Tuning a minibinder against a PqqD family protein

The starting design is a 90-residue minibinder that sets a short strand and two helices against its target, a PqqD family protein from the Bacillus subtilis group. Every structure and binding effect described here is a computer prediction, not a measurement.

Target sequence: MKVKVHKDVIVYEEDGEIILVNMIKNKFYTLDNFSSYIWTKFSEFNDIAKLIDFISGEYKVDKITVKKDIRDFIYDLARVGIVKVYE

Starting binder sequence: GKISEFAVFSEHELRLIKKLLLDAVKKNENAEELFYEVANQAKTIEQFERVYQVFEEVFEEMDPEDFEEIAEDLKELFYRRYFELVREAQ

A model of the two together, with the target as the first chain:
């Protein structure tokens, strides 16, 4: 799974706060602390499977739980038009 | 993970909007479009007046060289949205 930010989305990040603006739908979003952390990791990992492995290892949480949480977050971002998902 | 949509213009949301707008002005990217979209997020005159206060704060923090023409264009856009809301409230 690979994730790309939609071209019509404005991203603002400062001091761990993230604002995402869908300029097409005129919708403004913010992310909680953990989701903001995961967001910053999207650019660091080419494949979400590697991100899942990294988070599972770093926080000692089983991969099935991490996979579900990260995939749910990504699909929520896609549902609101922030990202595009490539399987 | 949690995604929260801006809906009420709480004090926290307004602070974040101010940061977003200042960043857009500083980068000279999408600033006018973002001011327009922020103004359109206000659905009542009360919400709009709170957004207007944020716009004034941003204008006060802009470099003098940058804000004369940009601020006038944005004030005109701002007044247009205000009167739209007044008409809708009638």
């Amino acid at each position: 799974m690979k994730v790309k930010v939609h071209k019509d989305v404005i991203v603002y990040e400062e001091d761990g706060e993230i604002i995402l603006v869908n300029m097409i739908k005129n919708k403004f979003y913010t992310l909680d602390n953990f989701s903001s952390y995961i967001w910053t990791k999207f650019s660091e990992f080419n494949d979400i499977a590697k991100l899942i492995d990294f988070i599972s290892g770093e926080y000692k949480v089983d991969k099935i739980t991490v996979k579900k949480d990260i995939r749910d977050f990504i699909y929520d971002l896609a549902r609101v038009g922030i990202v595009k998902v490539y399987e | 993970g949690k995604i929260s949509e801006f809906a009420v213009f709480s004090e926290h949301e307004l602070r974040l909007i101010k940061k977003l707008l200042l960043d857009a002005v500083k980068k000279n990217e999408n600033a006018e479009e973002l001011f327009y979209e922020v103004a359109n997020q206000a659905k009542t005159i009360e919400q709009f007046e709170r957004v207007y206060q944020v716009f004034e704060e941003v204008f006060e923090e802009m470099d003098p060289e940058d804000f004369e023409e940009i601020a006038e264009d944005l004030k005109e856009l701002f007044y247009r949205r205000y009167f739209e809301l007044v008409r809708e409230a009638q």

Binder residues K2, S4 and F6 make backbone hydrogen bonds with the target's D32, T30 and F28, pairing along the edge of a strand. Binder I3 nestles among the target's Y29, L31, F73, D76 and L77. The binder's first two helices cover a largely hydrophobic face that includes the target's I10, Y12, I19, V21, M23 and F28.

Each variant is made from the running best and compared with it. Mutations always refer to the binder.

1. What happens when two loop residues become arginine, in K2R and N30R? Result: the pair is predicted to improve binding and becomes the running best. Binder R2 keeps the backbone pairing with the target's D32, adds a salt bridge to D69 and lies against F73. Binder R30 still touches the target's I10, and now reaches M23 and forms a salt bridge with D8. Positive charge plausibly suits these acidic neighbours, though neither mutation is tested alone.

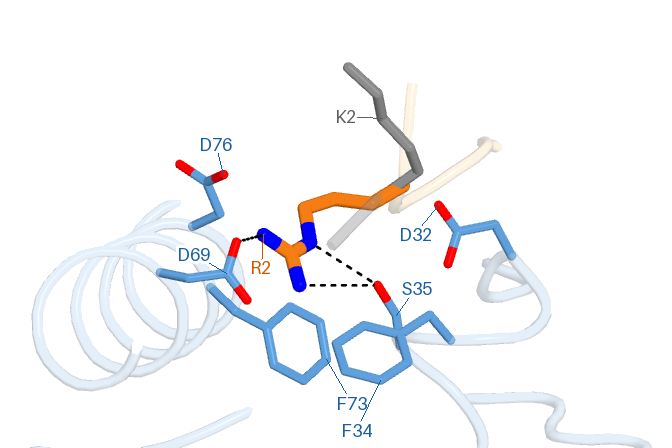
K2R near the target's D32, S35, D69 and F73, with the old side chain gray, the new one orange and target residues blue. In every panel, a dashed line is a polar contact in that particular model; only those that persist from model to model count as bonds in the text.

2. How do I17L, Q41M and F48Y fare together, with one in each helix? Result: the variant is superior by the score, and all three are carried forward. Binder L17 touches the target's F28, as isoleucine did. M41 gives up glutamine's hydrogen bonds to the target's N26 but stays against F28, whose ring may prefer a nonpolar partner. Position 48 has no lasting target contact before or after, and binder R30 loses its salt bridge. The source of the gain is uncertain.

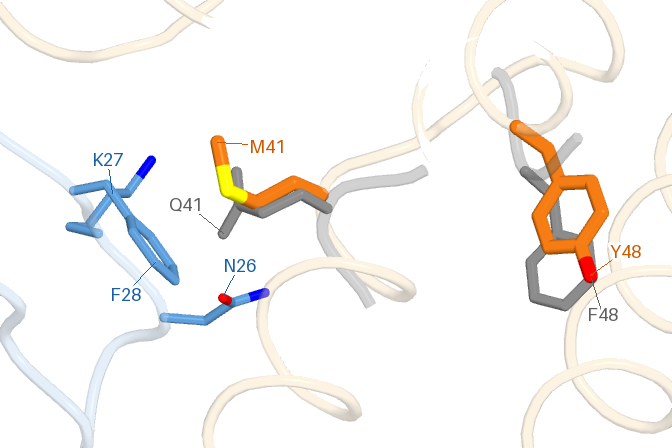
Q41M and F48Y, shown with the target's N26, K27 and F28.

3. What do lysines do at the binder's N-terminal end, in R2K and S4K? Result: predicted binding is about the same, so the running best stands. Binder K2 loses the salt bridge to the target's D69 and the hydrogen bond to S35, but still touches F73. Both positions keep their backbone pairing, which may matter more here than the exact side chains.

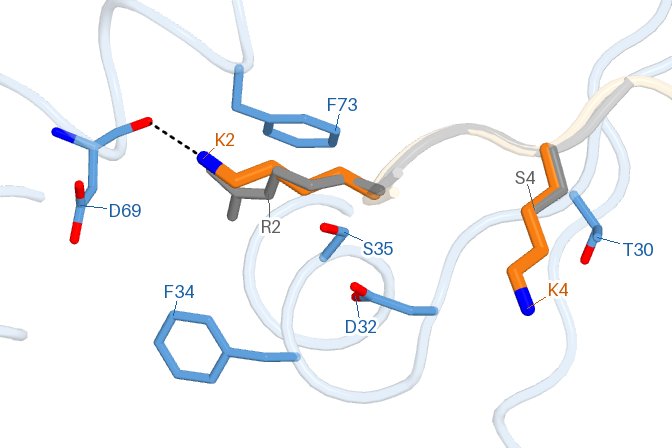
R2K and S4K beside the target's T30, D32, S35, D69 and F73.

4. What follows from I3V, F6G and R15E? Result: the set is predicted to impair binding severely and is dropped. No reliable complex emerges, so only the old contacts can guide us. Valine shortens binder I3 in its hydrophobic pocket, glycine removes the F6 ring from the target's I19, F28, Y29 and T30, and glutamate reverses a charge that paired with the target's E17. Any of these could contribute.

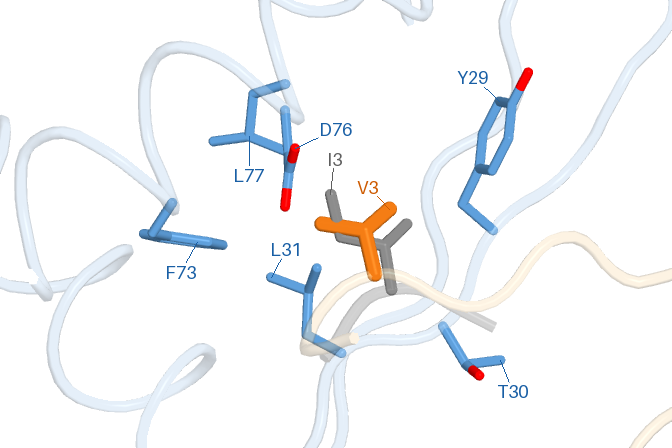
I3V among the target's Y29, L31, F73, D76 and L77.

5. How does the helical face respond to L20I, D23M and L34Y? Result: this variant is far inferior by the score and is set aside. Its placement on the target is uncertain. In the running best, binder L20 and L34 together cover the target's I10, I19, V21, M23 and F28, while binder D23 meets Y12. Isoleucine's different branching or tyrosine's bulk may spoil that fit.

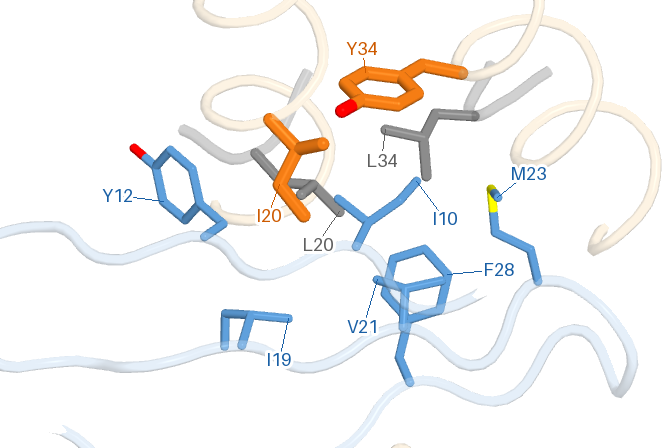
L20I and L34Y with the target's I10, Y12, I19, V21, M23 and F28.

6. What comes of combining I3K, R30G and M41L? Result: they are predicted to impair binding greatly, and none is kept. The model finds no convincing arrangement. Lysine at binder position 3 would bring a charge among the target's L31, F73 and L77, a likely cost. However, the other mutations also alter side chains that touched the target's I10 and F28.

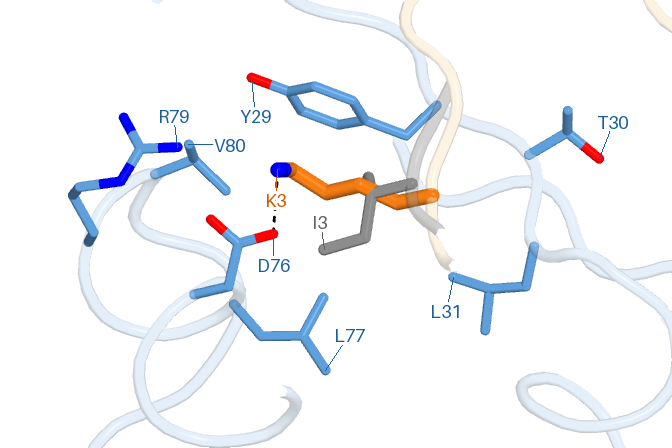
I3K near the target's Y29, L31, D76, L77 and V80.

7. What if R2A and E5I replace two charged residues with nonpolar ones? Result: the score puts this variant far below the running best, which stays. No dependable binding mode is found. Alanine cannot reach the target's D69 or F73 as arginine did, and isoleucine cannot reproduce binder E5's salt bridge with the target's K27. Either loss might unsettle this end of the binder.

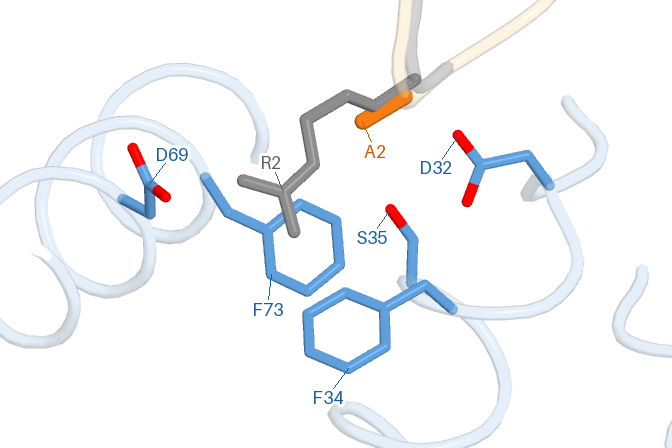
R2A beside the target's D32, S35, D69 and F73.

8. Where do G1V, E5Y and R30N lead? Result: a large impairment of binding is predicted, and the variant is discarded. Its position on the target is unresolved. Binder G1 only grazed the target's D32, and asparagine at 30 was already present in the starting interface. Suspicion falls on E5Y, which again removes the charge facing the target's K27, but it is not isolated.

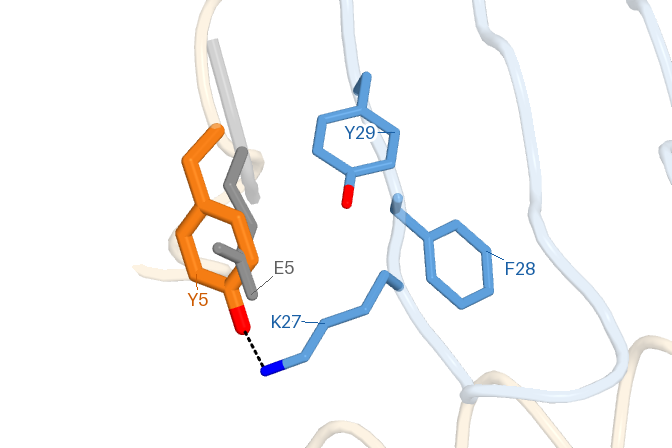
E5Y with the target's K27, F28 and Y29.

9. What do N40K and M41W do as neighbours in the second helix? Result: they are predicted to improve binding, giving a new running best. Binder K40 rests against the target's N26, which asparagine only brushed. W41 keeps the contact with the target's F28 and adds a backbone hydrogen bond to N26. A long side chain and a broad ring may cover this patch more fully, although some contacts fade elsewhere, including binder F6 with the target's I19.

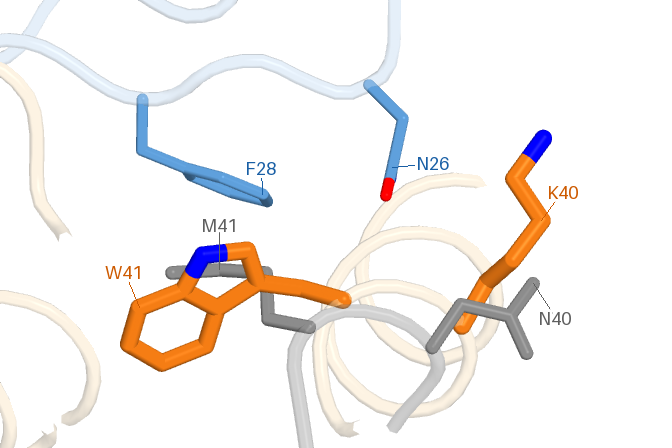
M41W and N40K next to the target's N26 and F28.

10. What is the effect of pairing I3V with L16R? Result: the pair is far inferior by the score and is not kept. Binder V3 stays in the pocket but no longer reaches the target's D76. R16 retains leucine's contacts with the target's I19 and T30 and gains a salt bridge to E17. A less filled pocket, or a charge beside the hydrophobic I19, may outweigh that gain.

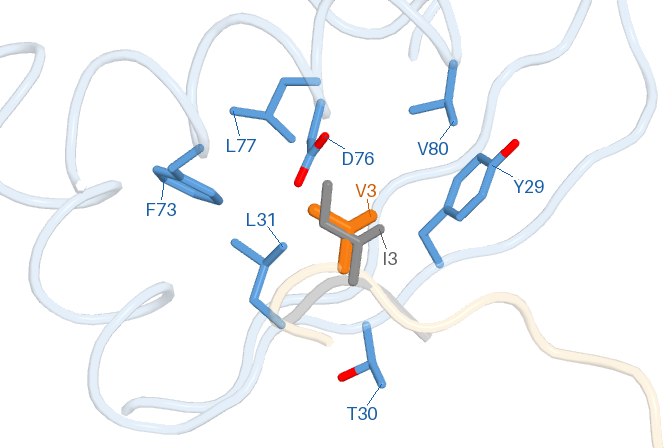
I3V amid the target's Y29, L31, F73, D76 and L77.

11. How do two glutamines, E33Q and K40Q, perform? Result: they are predicted to impair binding sharply, leaving the running best unchanged. Binder Q33 settles against the target's M23, which glutamate hardly met, while Q40 draws away from the target's N26. Lysine's reach may be useful, but these small shifts do not readily explain so large a drop.

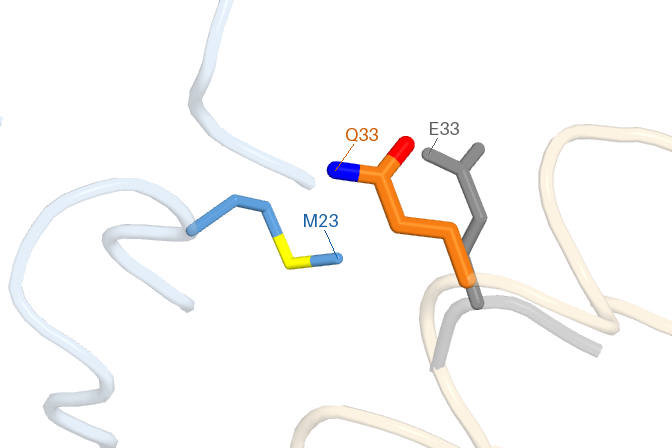
E33Q beside the target's M23.

12. What about F35L with E37T, both in the second helix? Result: by the score the variant is far inferior, so it is dropped. Binder position 35 has no persistent target contact, though it could affect the binder's own packing. T37 touches the target's N26 and F28 but lacks glutamate's hydrogen bonds to N26, and W41 loses its bond there too. Threonine may be too short, and it is also less suited to a helix.

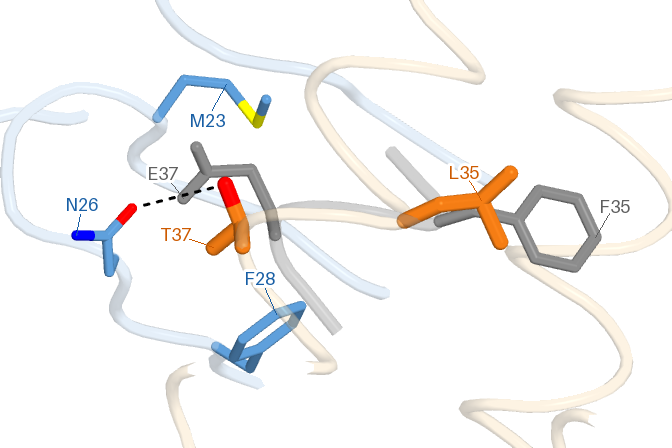
E37T and F35L, shown with the target's M23, N26 and F28.

13. How does E37T behave alongside W41M? Result: this combination is predicted to impair binding heavily and goes no further. Binder T37 touches the target's M23, N26 and F28, and M41 stays on F28, but neither forms a hydrogen bond to N26. Binder L20 also slips off the target's I19 and V21. Weaker anchoring at N26 may let the helices shift.

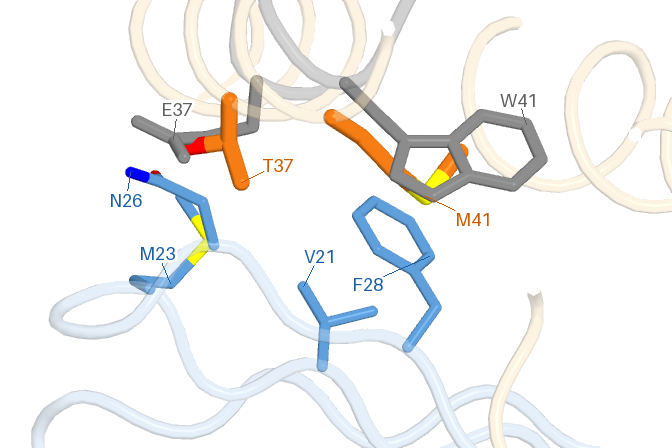
E37T and W41M near the target's V21, M23, N26 and F28.

14. What happens with R15E, A24V and W41M? Result: the variant scores as far inferior and is left behind. Binder position 15 now has no stable target contact with either side chain, and V24 only skims the target's I10. M41 keeps the target's F28 but lacks tryptophan's bond to N26, and binder E37 loses its N26 bonds as well. This again points to N26, although methionine served in an earlier running best.

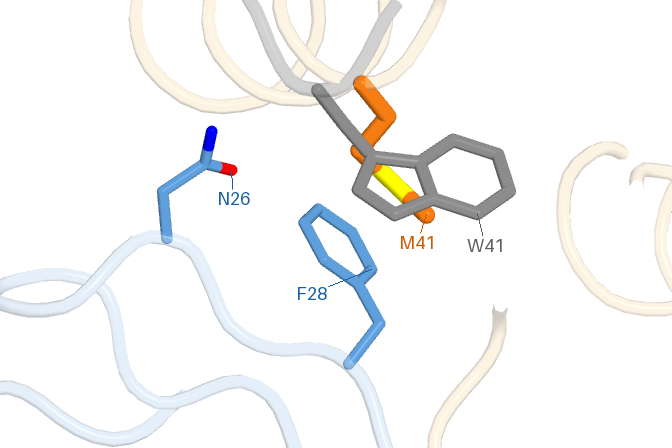
W41M with the target's N26 and F28.

15. What do L34Q and K43R bring? Result: they are predicted to impair binding markedly, and the running best holds. No trustworthy complex is obtained. Binder L34 lay on the target's I10, V21 and M23, nonpolar side chains that offer glutamine's amide little. That seems the likelier cause, since K43R conserves the charge of a loop residue that scarcely met the target's N26.

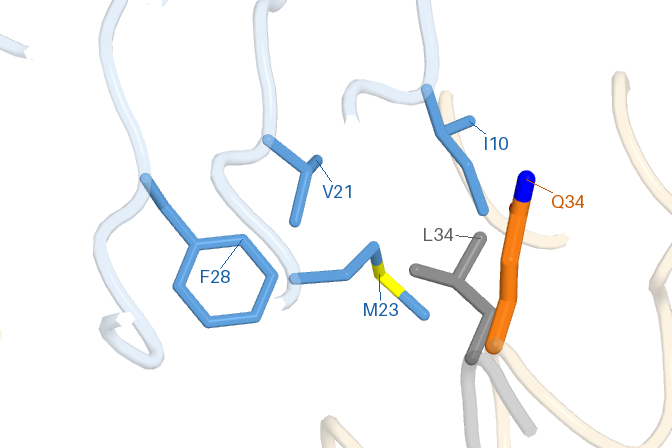
L34Q, overlaid on the earlier design's pose, with the target's I10, V21, M23 and F28.

16. How do F6G, L16R and E37T act in combination? Result: they are far inferior by the score and are discarded. The model cannot place this binder with confidence. The mutations remove a ring from the target's F28, Y29 and T30, put a charge by I19 and shorten a hydrogen-bonding partner of N26. Their separate costs cannot be told apart.

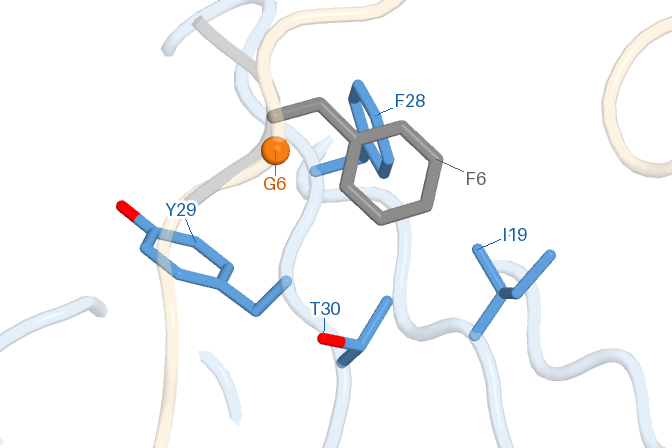
F6G beside the target's I19, F28, Y29 and T30.

17. What does F6G do in the company of E13D? Result: a steep impairment of binding is predicted, so neither is adopted. Again the docking is uncertain. Binder E13 had no regular target contact and aspartate keeps its charge, making F6G the stronger suspect. Glycine removes the aromatic packing and may loosen the backbone that pairs with the target's F28.

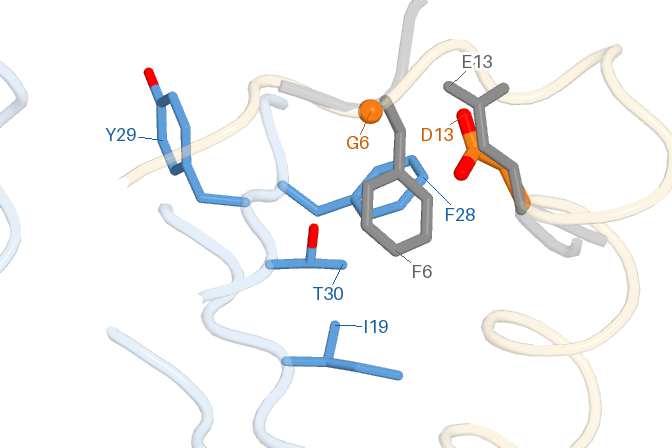
F6G and E13D, shown with the target's I19, F28, Y29 and T30.

18. What results from L20V and D23R in the first helix? Result: the variant is far inferior by the score, and the running best remains. No credible bound structure appears. Binder D23 touched the target's Y12 and sat near the like-charged E14, so arginine looks reasonable on charge alone. Valine, however, may not span the target's I19, V21 and F28 as leucine did. Neither effect is isolated.

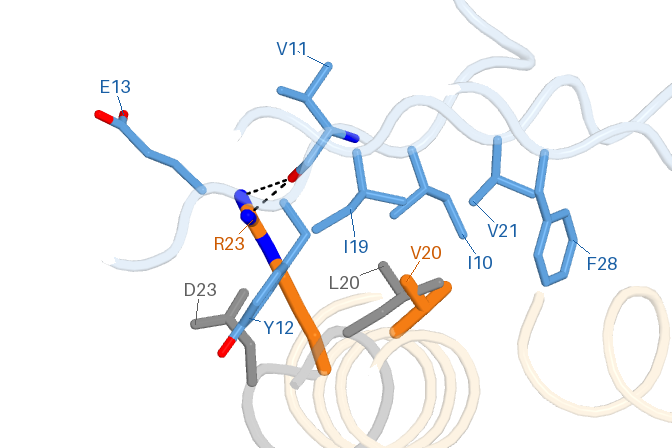
L20V and D23R near the target's I10, Y12, I19, V21 and F28.

The best design overall is variant 9, which carries K2R, I17L, N30R, N40K, Q41W and F48Y relative to the start. It is far superior to the starting design by the score, and its interface is predicted with confidence.

Final binder sequence: GRISEFAVFSEHELRLLKKLLLDAVKKNERAEELFYEVAKWAKTIEQYERVYQVFEEVFEEMDPEDFEEIAEDLKELFYRRYFELVREAQ

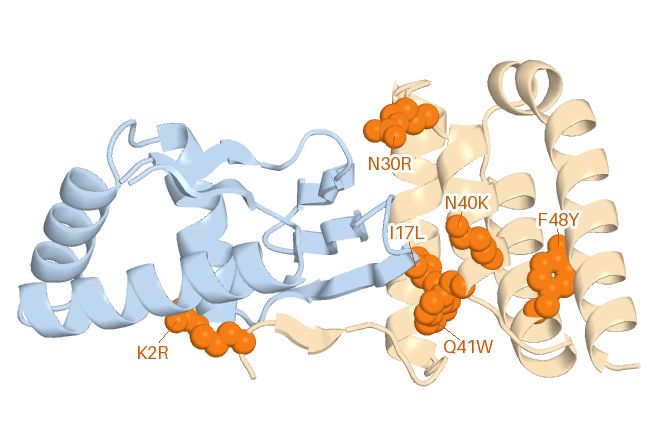
The whole final complex, with the target pale blue, the binder pale orange and side chains that differ from the start as orange spheres.

What does this target want from a binder? Because mutations always came in groups, the lessons for single positions are inferences. The predictions favor a strand paired with the target's F28, T30 and D32, carrying arginine or lysine at binder position 2, isoleucine at 3 for the hydrophobic pocket, glutamate at 5 facing the target's K27, and phenylalanine at 6. On the helices, they favor leucines at binder positions 16, 17, 20 and 34 over the target's nonpolar face, with arginine at 30 in the connecting loop. Around the target's N26 and F28, they favor binder E37, K40 and W41, which combine hydrogen bonding with packing. They argue against shrinking or reshaping the hydrophobic anchors, placing polar or charged groups at positions 3, 16 or 34, removing the charge at 5, and giving up the hydrogen bonds to the target's N26 without compensation.